Minibinder design against glucose-fructose oxidoreductase

Target, glucose-fructose oxidoreductase from the Bacteroidota/Chlorobiota group: MQRRKFIAQTSFAAASLLAPASLGCFPHPEKKLGVALVGLGNYATRQLAPALQQTEHCQLVGIVTGTPSKAETWKKQYNIPEQNVYNYDNFDQIRNNPDIDIVYVVLPNSMHAEFSIRAAKAGKHVICEKPMALNVKECEQMIAACQTAKVQLGVGYRLYYDPYHLEIRRLGTQKVHGSVKTVESSLGFSMADPKVWRLNKALGGGGAIMDLGVYCIQGARRTVGELPNAVTAQGFVHDEKVFKDIYEMVMFQMEFPGGAVSNSTTTYSSYVDRLHVTSGYQWYGLQPSYNATGAQGETFEGKLNYQTPEFQQIKQMDAFAQDVLNQRAPEASGMEGMIDLKIIEAIVKAAQTGKRVQLDWKGWKL

Starting binder: SRERRPKYVGGFPVERFTDEELEAIAEDIADDLEAFREAAREHGFSDEDIDALIEYLKENGFGDILN

A model of the two together, with the target as the first chain:
């Protein structure tokens, strides 16, 4: 059986990339959307580029870097043509490049909003790494830019597509073992070199809560199936020479309208990686939960055992590509990213003031 | 003080940096350049990018303690 590839704009239509209506009744050529990676740091090098060699619905076709020499290494390794290499100054020219369908922003946090908005204005679909932006205001700007350009906006929430996390979410939201009572959701590691912190902070690093908090928040809120209506928090700094004006550790609680409560630690000073859920007399969870190399899970009835790909980002990027091809909103949307930033802002305020902070979702289209 | 600051130097978003952040970066470079290079490489900055940043810091009065 022959497979044909339907790609992008044809001479008959100014329609976006290939209209899917032609994919009806017979096997079709595989269609892979072209991905450009923006920012060639450790995550792009060790996770995203290798994952893109195993994706079914998208592929690495372009790169954006500040450094000509780094582009040379990547061009050779991934067979990237010269016309698909950009720098931060000429980045907007991607609008004229039909090879690029998706821009994946993998830059320092402070640069997420700018490059996401520039990609949207260039007519490209956007994946932005977590945390989505520095604050809710920037998230709003990114969402508005993508809406105006009529392109999709996803956040690099790889665990939204992980079968272990999907099972925990199912058990919680469907109340398989009754309503969720408590969630313990924590992530931390010992920072190897504290001297790097000041560069990280200048690039928009927000400490353990900004870096790790989205995992802990998602583990709780997606399992409960509700948004929190209040938070309490305490922040700690043990090494004030390293952690100036930022928390080394934040411990926090979230309260949910249905009565569930979560407790979390985010820390740069020790190892923790767990998600633990209670429902009446029953329990289930993941430990490790958030590790890039895979989760391990158990319910009170026994071990969970799922097949997982080598890179969690494979399912993430393929799901986004399929959402683009099918003209549907991604599960890990810009709204999901903005929700998490609103919660993080409330947690930081609670830690700074020592007071319980209420969250108001009025006017949010959830 | 940001009036004449370029948007990027070696890909570093120096327009967004405060003077305190630029001074702290200069101190870290002077203290242990290789540790700084390793940290910057994690974010996708090359040694060439860092050399451009160092030259900018020297030319603009950040890093009186740099060589």
């Amino acid at each position: 059986m022959q497979r044909r590839k339907f790609i992008a704009q044809t001479s008959f239509a100014a329609a976006s990339l290939l209209a899917p209506a032609s994919l009806g009744c017979f096997p079709h050529p595989e269609k892979k959307l072209g991905v450009a990676l923006v920012g060639l740091g450790n995550y792009a090098t060790r996770q995203l580029a290798p994952a893109l060699q195993q994706t079914e619905h998208c592929q690495l076709v372009g790169i954006v870097t500040g450094t000509p020499s780094k582009a040379e290494t990547w061009k050779k390794q991934y067979n990237i043509p010269e016309q698909n290499v950009y720098n931060y100054d000429n980045f907007d020219q991607i609008r004229n490049n039909p090879d690029i369908d998706i821009v994946y922003v993998v830059l320092p946090n402070s640069m997420h909003a700018e490059f996401s908005i520039r990609a949207a204005k260039a007519g490209k679909h956007v994946i932005c790494e977590k945390p989505m932006a520095l604050n809710v205001k920037e998230c709003e700007q990114m969402i508005a830019a993508c809406q105006t350009a009529k392109v999709q906006l996803g956040v690099g929430y790889r665990l939204y597509y992980d079968p272990y996390h999907l099972e925990i979410r199912r058990l919680g939201t469907q109340k398989v073992h009754g309503s969720v009572k408590t969630v313990e959701s924590s992530l931390g590691f010992s920072m190897a070199d504290p001297k790097v912190w000041r560069l990280n902070k200048a690039l928009g690093g927000g400490g353990a809560i900004m870096d790790l908090g989205v995992y802990c928040i998602q583990g709780a809120r997606r399992t409960v199936g509700e948004l929190p209506n209040a938070v309490t928090a305490q922040g700690f700094v043990h090494d004030e020479k390293v952690f100036k004006d930022i928390y080394e550790m934040v411990m926090f609680q979230m309260e949910f309208p249905g009565g569930a409560v979560s407790n979390s630690t985010t820390t740069y000073s020790s190892y923790v990686d767990r998600l633990h859920v209670t429902s009446g007399y029953q329990w289930y969870g993941l430990q490790p939960s958030y590790n890039a190399t895979g989760a391990q899970g158990e319910t009170f009835e026994g071990k969970l055992n799922y097949q997982t790909p080598e890179f969690q980002q494979i399912k993430q990027m393929d799901a986004f590509a399929q959402d683009v091809l099918n003209q549907r909103a991604p599960e890990a949307s810009g709204m999901e990213g903005m929700i998490d930033l609103k919660i993080i802002e409330a947690i930081v305020k609670a830690a700074q003031t020592g007071k319980r902070v209420q969250l108001d979702w009025k006017g949010w289209k959830l | 003080s940001r009036e004449r600051r370029p948007k990027y130097v070696g890909g570093f978003p120096v327009e967004r940096f405060t003077d305190e952040e630029l001074e702290a970066i200069a101190e870290d470079i002077a203290d242990d350049l290789e540790a700084f290079r390793e940290a910057a490489r994690e974010h996708g900055f090359s040694d060439e990018d860092i050399d451009a940043l160092i030259e900018y810091l020297k030319e603009n009065g950040f890093g009186d303690i740099l060589n």

All structures, and each mutation's effect on binding, were computed rather than measured.

Step 1. Binder Lys7 was mutated to Arg, Glu42 to Asp and Asp49 to Pro. They had formed, respectively, a salt bridge with target Glu114 and hydrogen bonds with target Asn42 and Thr67. The set was predicted to be strongly unfavorable for binding and was dropped. No reliable pose emerged. The shorter Asp may have fallen short of Asn42, and Pro offered no side-chain hydrogen bond.

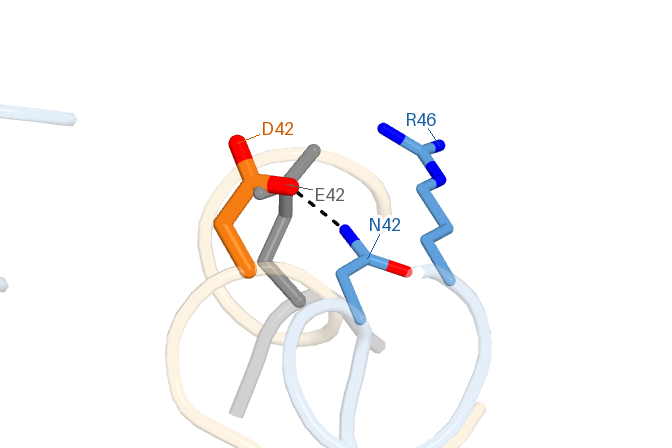
Binder Glu42 to Asp, with the old side chain gray, the new one orange, and target Asn42 and Arg46 blue. In every panel, a dashed line is a polar contact in that particular model; the description keeps to bonds found in a majority of the models.

Step 2. The mutations were Asp28 to Ser, Ala39 to Gly and Ser46 to Thr. Asp28 had paired with target Arg198, while Ala39 lay against target Val196 and Ser46 against target Thr67. Predicted engagement faded, so the starting binder remained the working design. The variant's placement was uncertain. Losing a complementary charge or loosening helix 2 with Gly could have contributed.

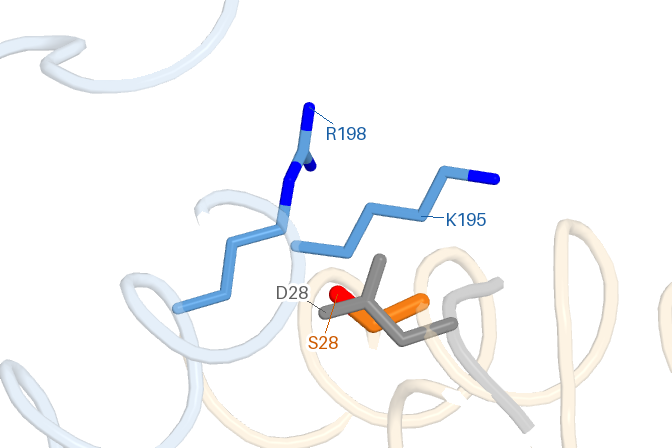
Binder Asp28 to Ser, with target Lys195 and Arg198.

Step 3. Pro13 went to Phe, Arg16 to Asn and Asp28 to Glu. On the target, Pro13 had covered Met111 and Leu203, Arg16 had bonded to Glu138 and the Ser110 backbone, and Asp28 had paired with Arg198. Predicted outcome: binder far looser than the working design, not kept. The contacts were unresolved, but Phe may have reshaped the loop, and Asn lacked Arg's reach and charge.

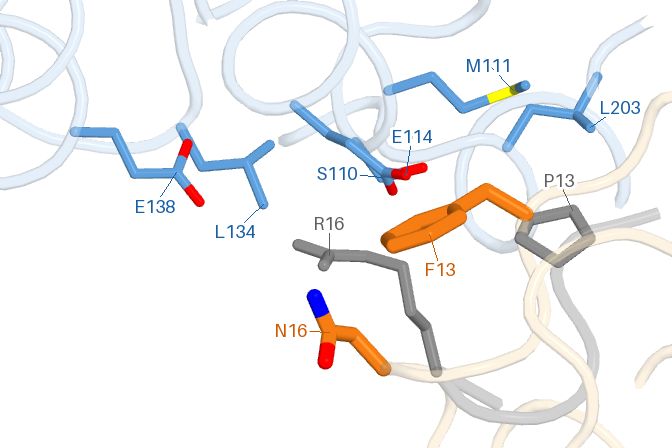
Binder Pro13 to Phe and Arg16 to Asn, with target Ser110, Met111, Glu138 and Leu203.

Step 4. Glu21 went to Phe, Asp32 to Glu and Asp49 to His. Glu21 had rested on target Ala202, Asp32 had grazed target Lys195, and Asp49 had hydrogen-bonded to target Thr67. This form was predicted to grip less tightly and was set aside. It could not be placed with confidence. Bulky rings may have been poor substitutes for the two acids.

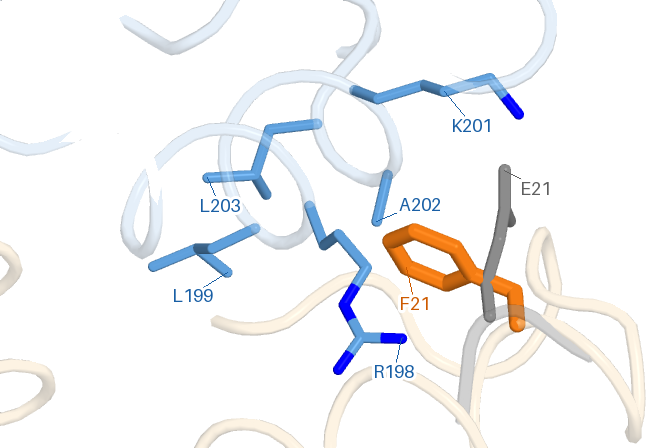
Binder Glu21 to Phe, overlaid on the earlier pose, with target Arg198, Lys201 and Ala202.

Step 5. Gly11 went to Ala, Ala35 to Ser and His43 to Gln. On the target, Gly11 had brushed Tyr88 and Met111, Ala35 had skimmed Asp193, and His43 had leaned on Pro108 and Leu203. The set was predicted to favor binding and became the working design. Gln43 met target Leu199 and hydrogen-bonded to target Asn200, Ser35 reached target Lys195, and Ala11 made only light contact. Binder Phe12, Ala39 and Arg41 gained contacts, while Arg16 lost target Glu138 and Phe36 left target Leu199. Helix 2 probably seated better, though no single mutation could be credited.

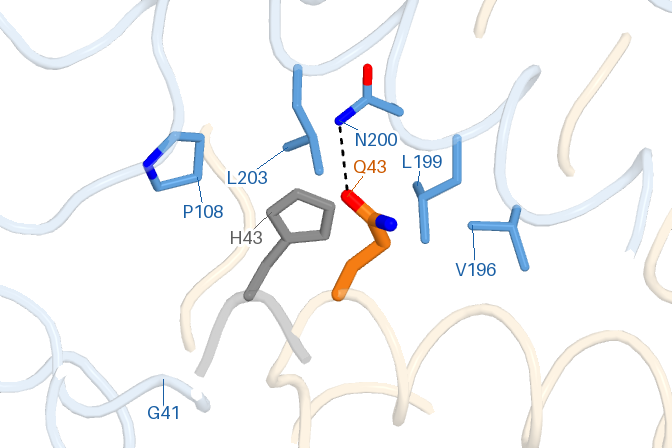
Binder His43 to Gln, with target Pro108, Leu199, Asn200 and Leu203.

Step 6. Arg16 went to Lys, Phe45 to Lys and Ser46 to Asp. Arg16 had bonded to target Ser110 and Glu114, Phe45 had covered target Leu199 and Leu203, and Ser46 had grazed target Thr67 and Lys70. Modelled engagement fell sharply, and the variant was discarded. No dependable pose was found. Putting a charge against two leucines was a plausible cause.

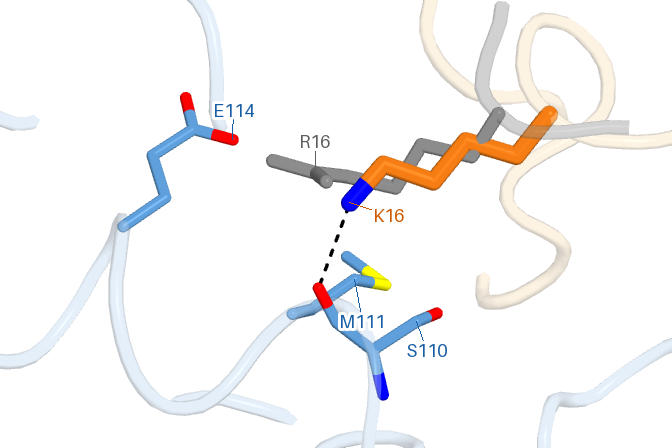
Binder Arg16 to Lys, with target Ser110, Met111 and Glu114.

Step 7. Glu21 went to Val, Phe36 to Asp and Gly44 to Gln. Glu21 had touched target Ala202, Phe36 had skimmed target Lys195, and the Gly44 backbone had hydrogen-bonded to target Lys70. Predicted outcome: binder much looser, working design unchanged. The geometry was uncertain. The loop may have needed Gly's backbone freedom, or Phe36 may have supported the binder's own fold.

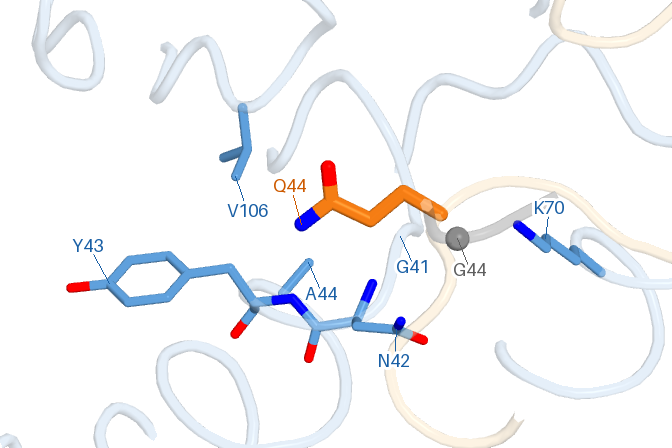
Binder Gly44 to Gln, overlaid on the earlier pose, with target Gly41, Asn42 and Lys70.

Step 8. Arg4 went to Asn, Gly10 to Asn and Arg16 to Lys. Arg4 had lacked a lasting target partner, Gly10 had brushed target Gly66 and Tyr88, and Arg16 had bonded to target Ser110 and Glu114. This form was predicted to grip more tightly and was carried forward. Lys16 rested on Ser110 without Arg's bonds, Asn10 also grazed target Pro68, and Asn4 stayed free. Binder Ala11 settled on Gly66, and Ser35 hydrogen-bonded to target Lys195 as Asp31 lost its salt bridge there. A better-seated loop may have helped, and Lys16 now seemed an unlikely cause of the loss in step 6.

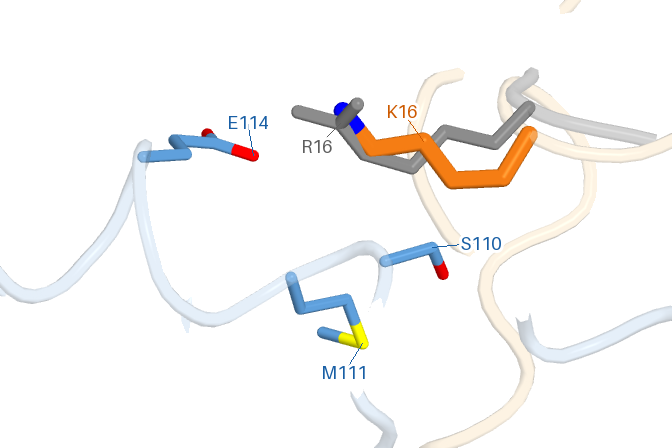
Binder Arg16 to Lys, beside target Ser110, Met111 and Glu114.

Step 9. Tyr8 went to Arg, Glu21 to Ile and Asp49 to Glu. On the target, Tyr8 had nestled against Tyr88, Met111 and Phe115 and hydrogen-bonded to Glu114, Glu21 had grazed Ala202, and Asp49 had bonded to Thr67. The set was computed to be strongly unfavorable and was dropped. Arg8 kept those neighbors and paired with Glu114, but sat near positive target Arg118. Ile21 lay on Ala202, and Glu49 added a salt bridge with target Lys70. Repulsion and the lost aromatic ring may have outweighed the new salt bridges.

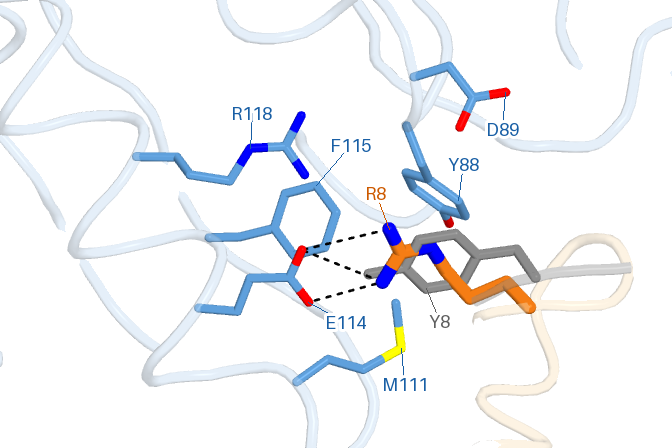
Binder Tyr8 to Arg, with target Tyr88, Met111, Glu114, Phe115 and Arg118.

Step 10. Asn10 went to Trp, Ala11 to Leu and Ile25 to Phe. Asn10 had skimmed target Gly66, Pro68 and Tyr88, Ala11 had shared a backbone hydrogen bond with Gly66, and Ile25 had brushed target Leu199. Predicted engagement weakened greatly, and the working design stood. No trustworthy pose resulted. All three side chains grew, so crowding was a reasonable suspicion.

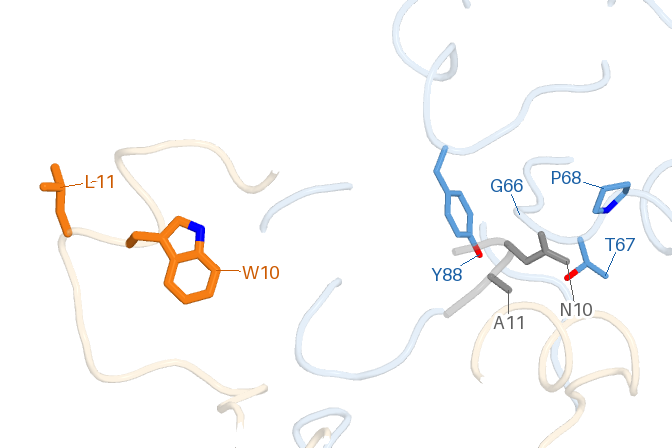
Binder Asn10 to Trp and Ala11 to Leu, overlaid on the earlier pose, with target Gly66, Thr67, Pro68 and Tyr88.

Step 11. Tyr8 went to Arg, Ser35 to Asn and Ala40 to Leu. Tyr8 had occupied the patch around target Phe115, Ser35 had hydrogen-bonded to target Lys195, and Ala40 had just reached target Leu199. Predicted outcome: binder far looser, not kept. The new contacts could not be assigned. A second loss with Arg8 suggested a preference for Tyr, though neither step isolated it.

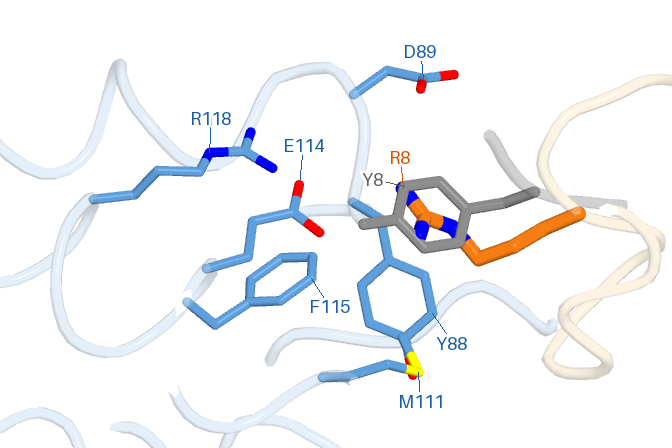
Binder Tyr8 to Arg, among target Tyr88, Met111, Glu114, Phe115 and Arg118.

Step 12. Asp31 went to Glu, Phe62 to Tyr and Leu66 to Ile. None had been in steady contact with the target. This form was predicted to hold more tightly and became the working design. The new residues also stayed off the interface. Binder Tyr8 gained a hydrogen bond to target Arg118 and Lys16 reached target Met111, while Lys7 lost its salt bridge and Ala11 eased off target Gly66. The contacts did not explain how the mutations helped; the effect was presumably indirect.

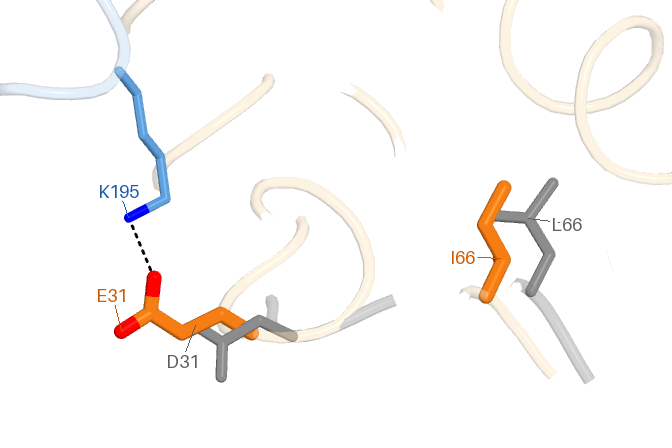
Binder Asp31 to Glu and Leu66 to Ile, with target Lys195.

Step 13. Glu21 went to Asp, Ser35 to Ala and Phe45 to Pro. They had rested on target Ala202, Lys195 and Leu203, respectively. The set was predicted to be unfavorable and was dropped. Asp21 and Ala35 kept their partners, and Asp21 added a salt bridge with target Lys201, but Pro45 only grazed target Leu199. As in step 6, losing Phe45's hydrophobic contact was a likely cost.

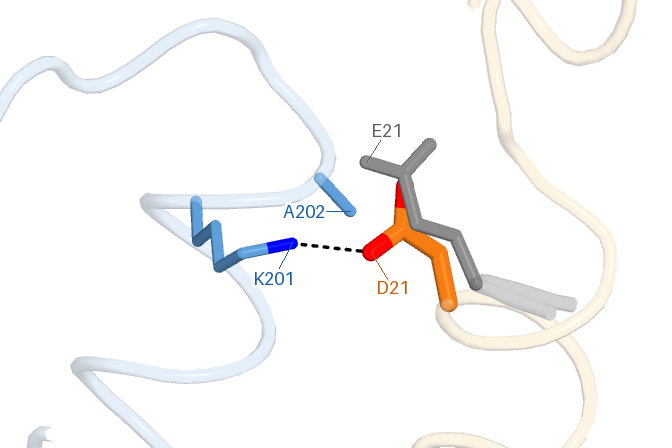
Binder Glu21 to Asp, with target Lys201 and Ala202.

Step 14. Asn10 went to Gly, Ser35 to Ala and Glu42 to Phe. On the target, Asn10 had brushed Gly66, Pro68 and Tyr88, Ser35 had touched Lys195, and the Glu42 backbone had bonded to Asn42. Computed engagement dropped steeply, so the variant was discarded. Phe42 lay on target Met191 and Val196 without the Asn42 bond, Gly10 lost Pro68, and Ala35 retained Lys195. The new hydrophobic contact apparently did not repay those losses.

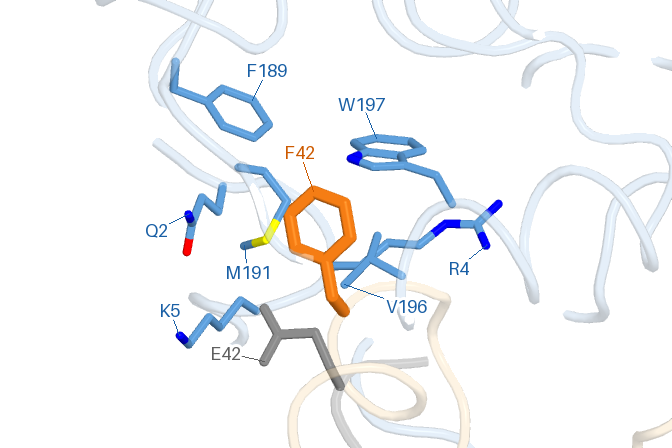
Binder Glu42 to Phe, with target Phe189, Met191, Val196 and Trp197.

Step 15. Asn10 went to Gly, Ala11 to Gly and Ser35 to Ala, restoring the starting residues. The first two had lightly touched the target around Gly66 and Tyr88, and Ser35 had lain against target Lys195. Predicted outcome: binder far looser, not kept. Both glycines made only glancing contact, and Ala35 slipped toward target Asp193. Binder Tyr8 and Gln43 lost their hydrogen bonds to target Arg118 and Asn200, respectively. Adjacent glycines may have made the loop too flexible to hold its neighbors in place.

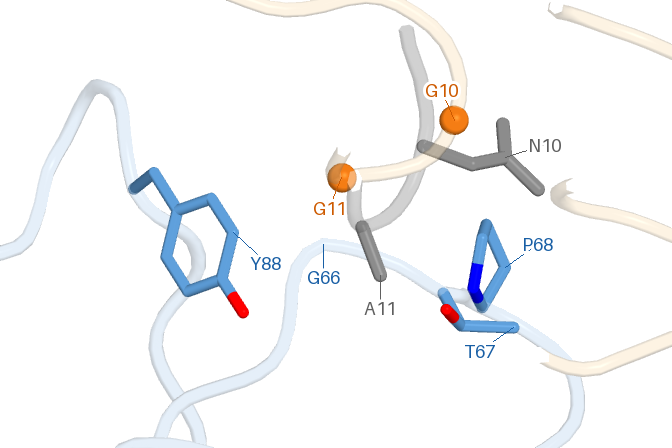
Binder Asn10 to Gly and Ala11 to Gly, with target Gly66, Thr67, Pro68 and Tyr88.

The best design came from step 12 and carried the mutations of steps 5, 8 and 12. It had a confidently modelled interface and was predicted to bind far better than the start.

Final binder: SRENRPKYVNAFPVEKFTDEELEAIAEDIAEDLESFREAAREQGFSDEDIDALIEYLKENGYGDIIN

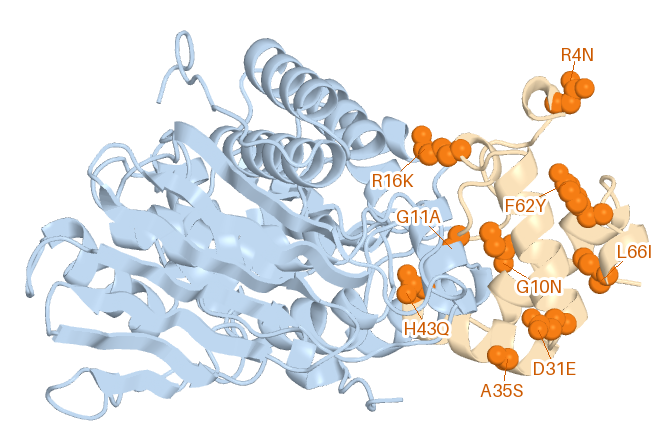
The final complex, with the target pale blue, the binder pale orange and side chains that differ from the start as orange spheres.

Overall, the predictions favored binder Tyr8, with its ring against target Tyr88, Met111 and Phe115 and hydrogen bonds to target Glu114 and Arg118. Nonpolar binder Phe12, Pro13, Phe17, Ile25 and Phe45 covered the target surface formed by Met111, Leu199, Ala202 and Leu203. Around these, the favored design matched binder Lys16 with target Glu114, Asp28 with target Arg198, Gln43 with target Asn200, Glu48 with target Ser69 and Asp49 with target Thr67. Small binder Ser35 and Ala39 fitted against target Lys195, while the backbone at binder Arg41, Glu42 and Gly44 bonded to target Asn42 and Lys70.

The predictions disfavored sets that put Arg at binder position 8, removed Phe45, replaced Ser35 or Glu42, or gave positions 10 and 11 either Gly or bulky side chains. Extra salt bridges did not rescue variants that gave up an aromatic contact. Because the mutations always came in groups, each single-position preference remained an inference.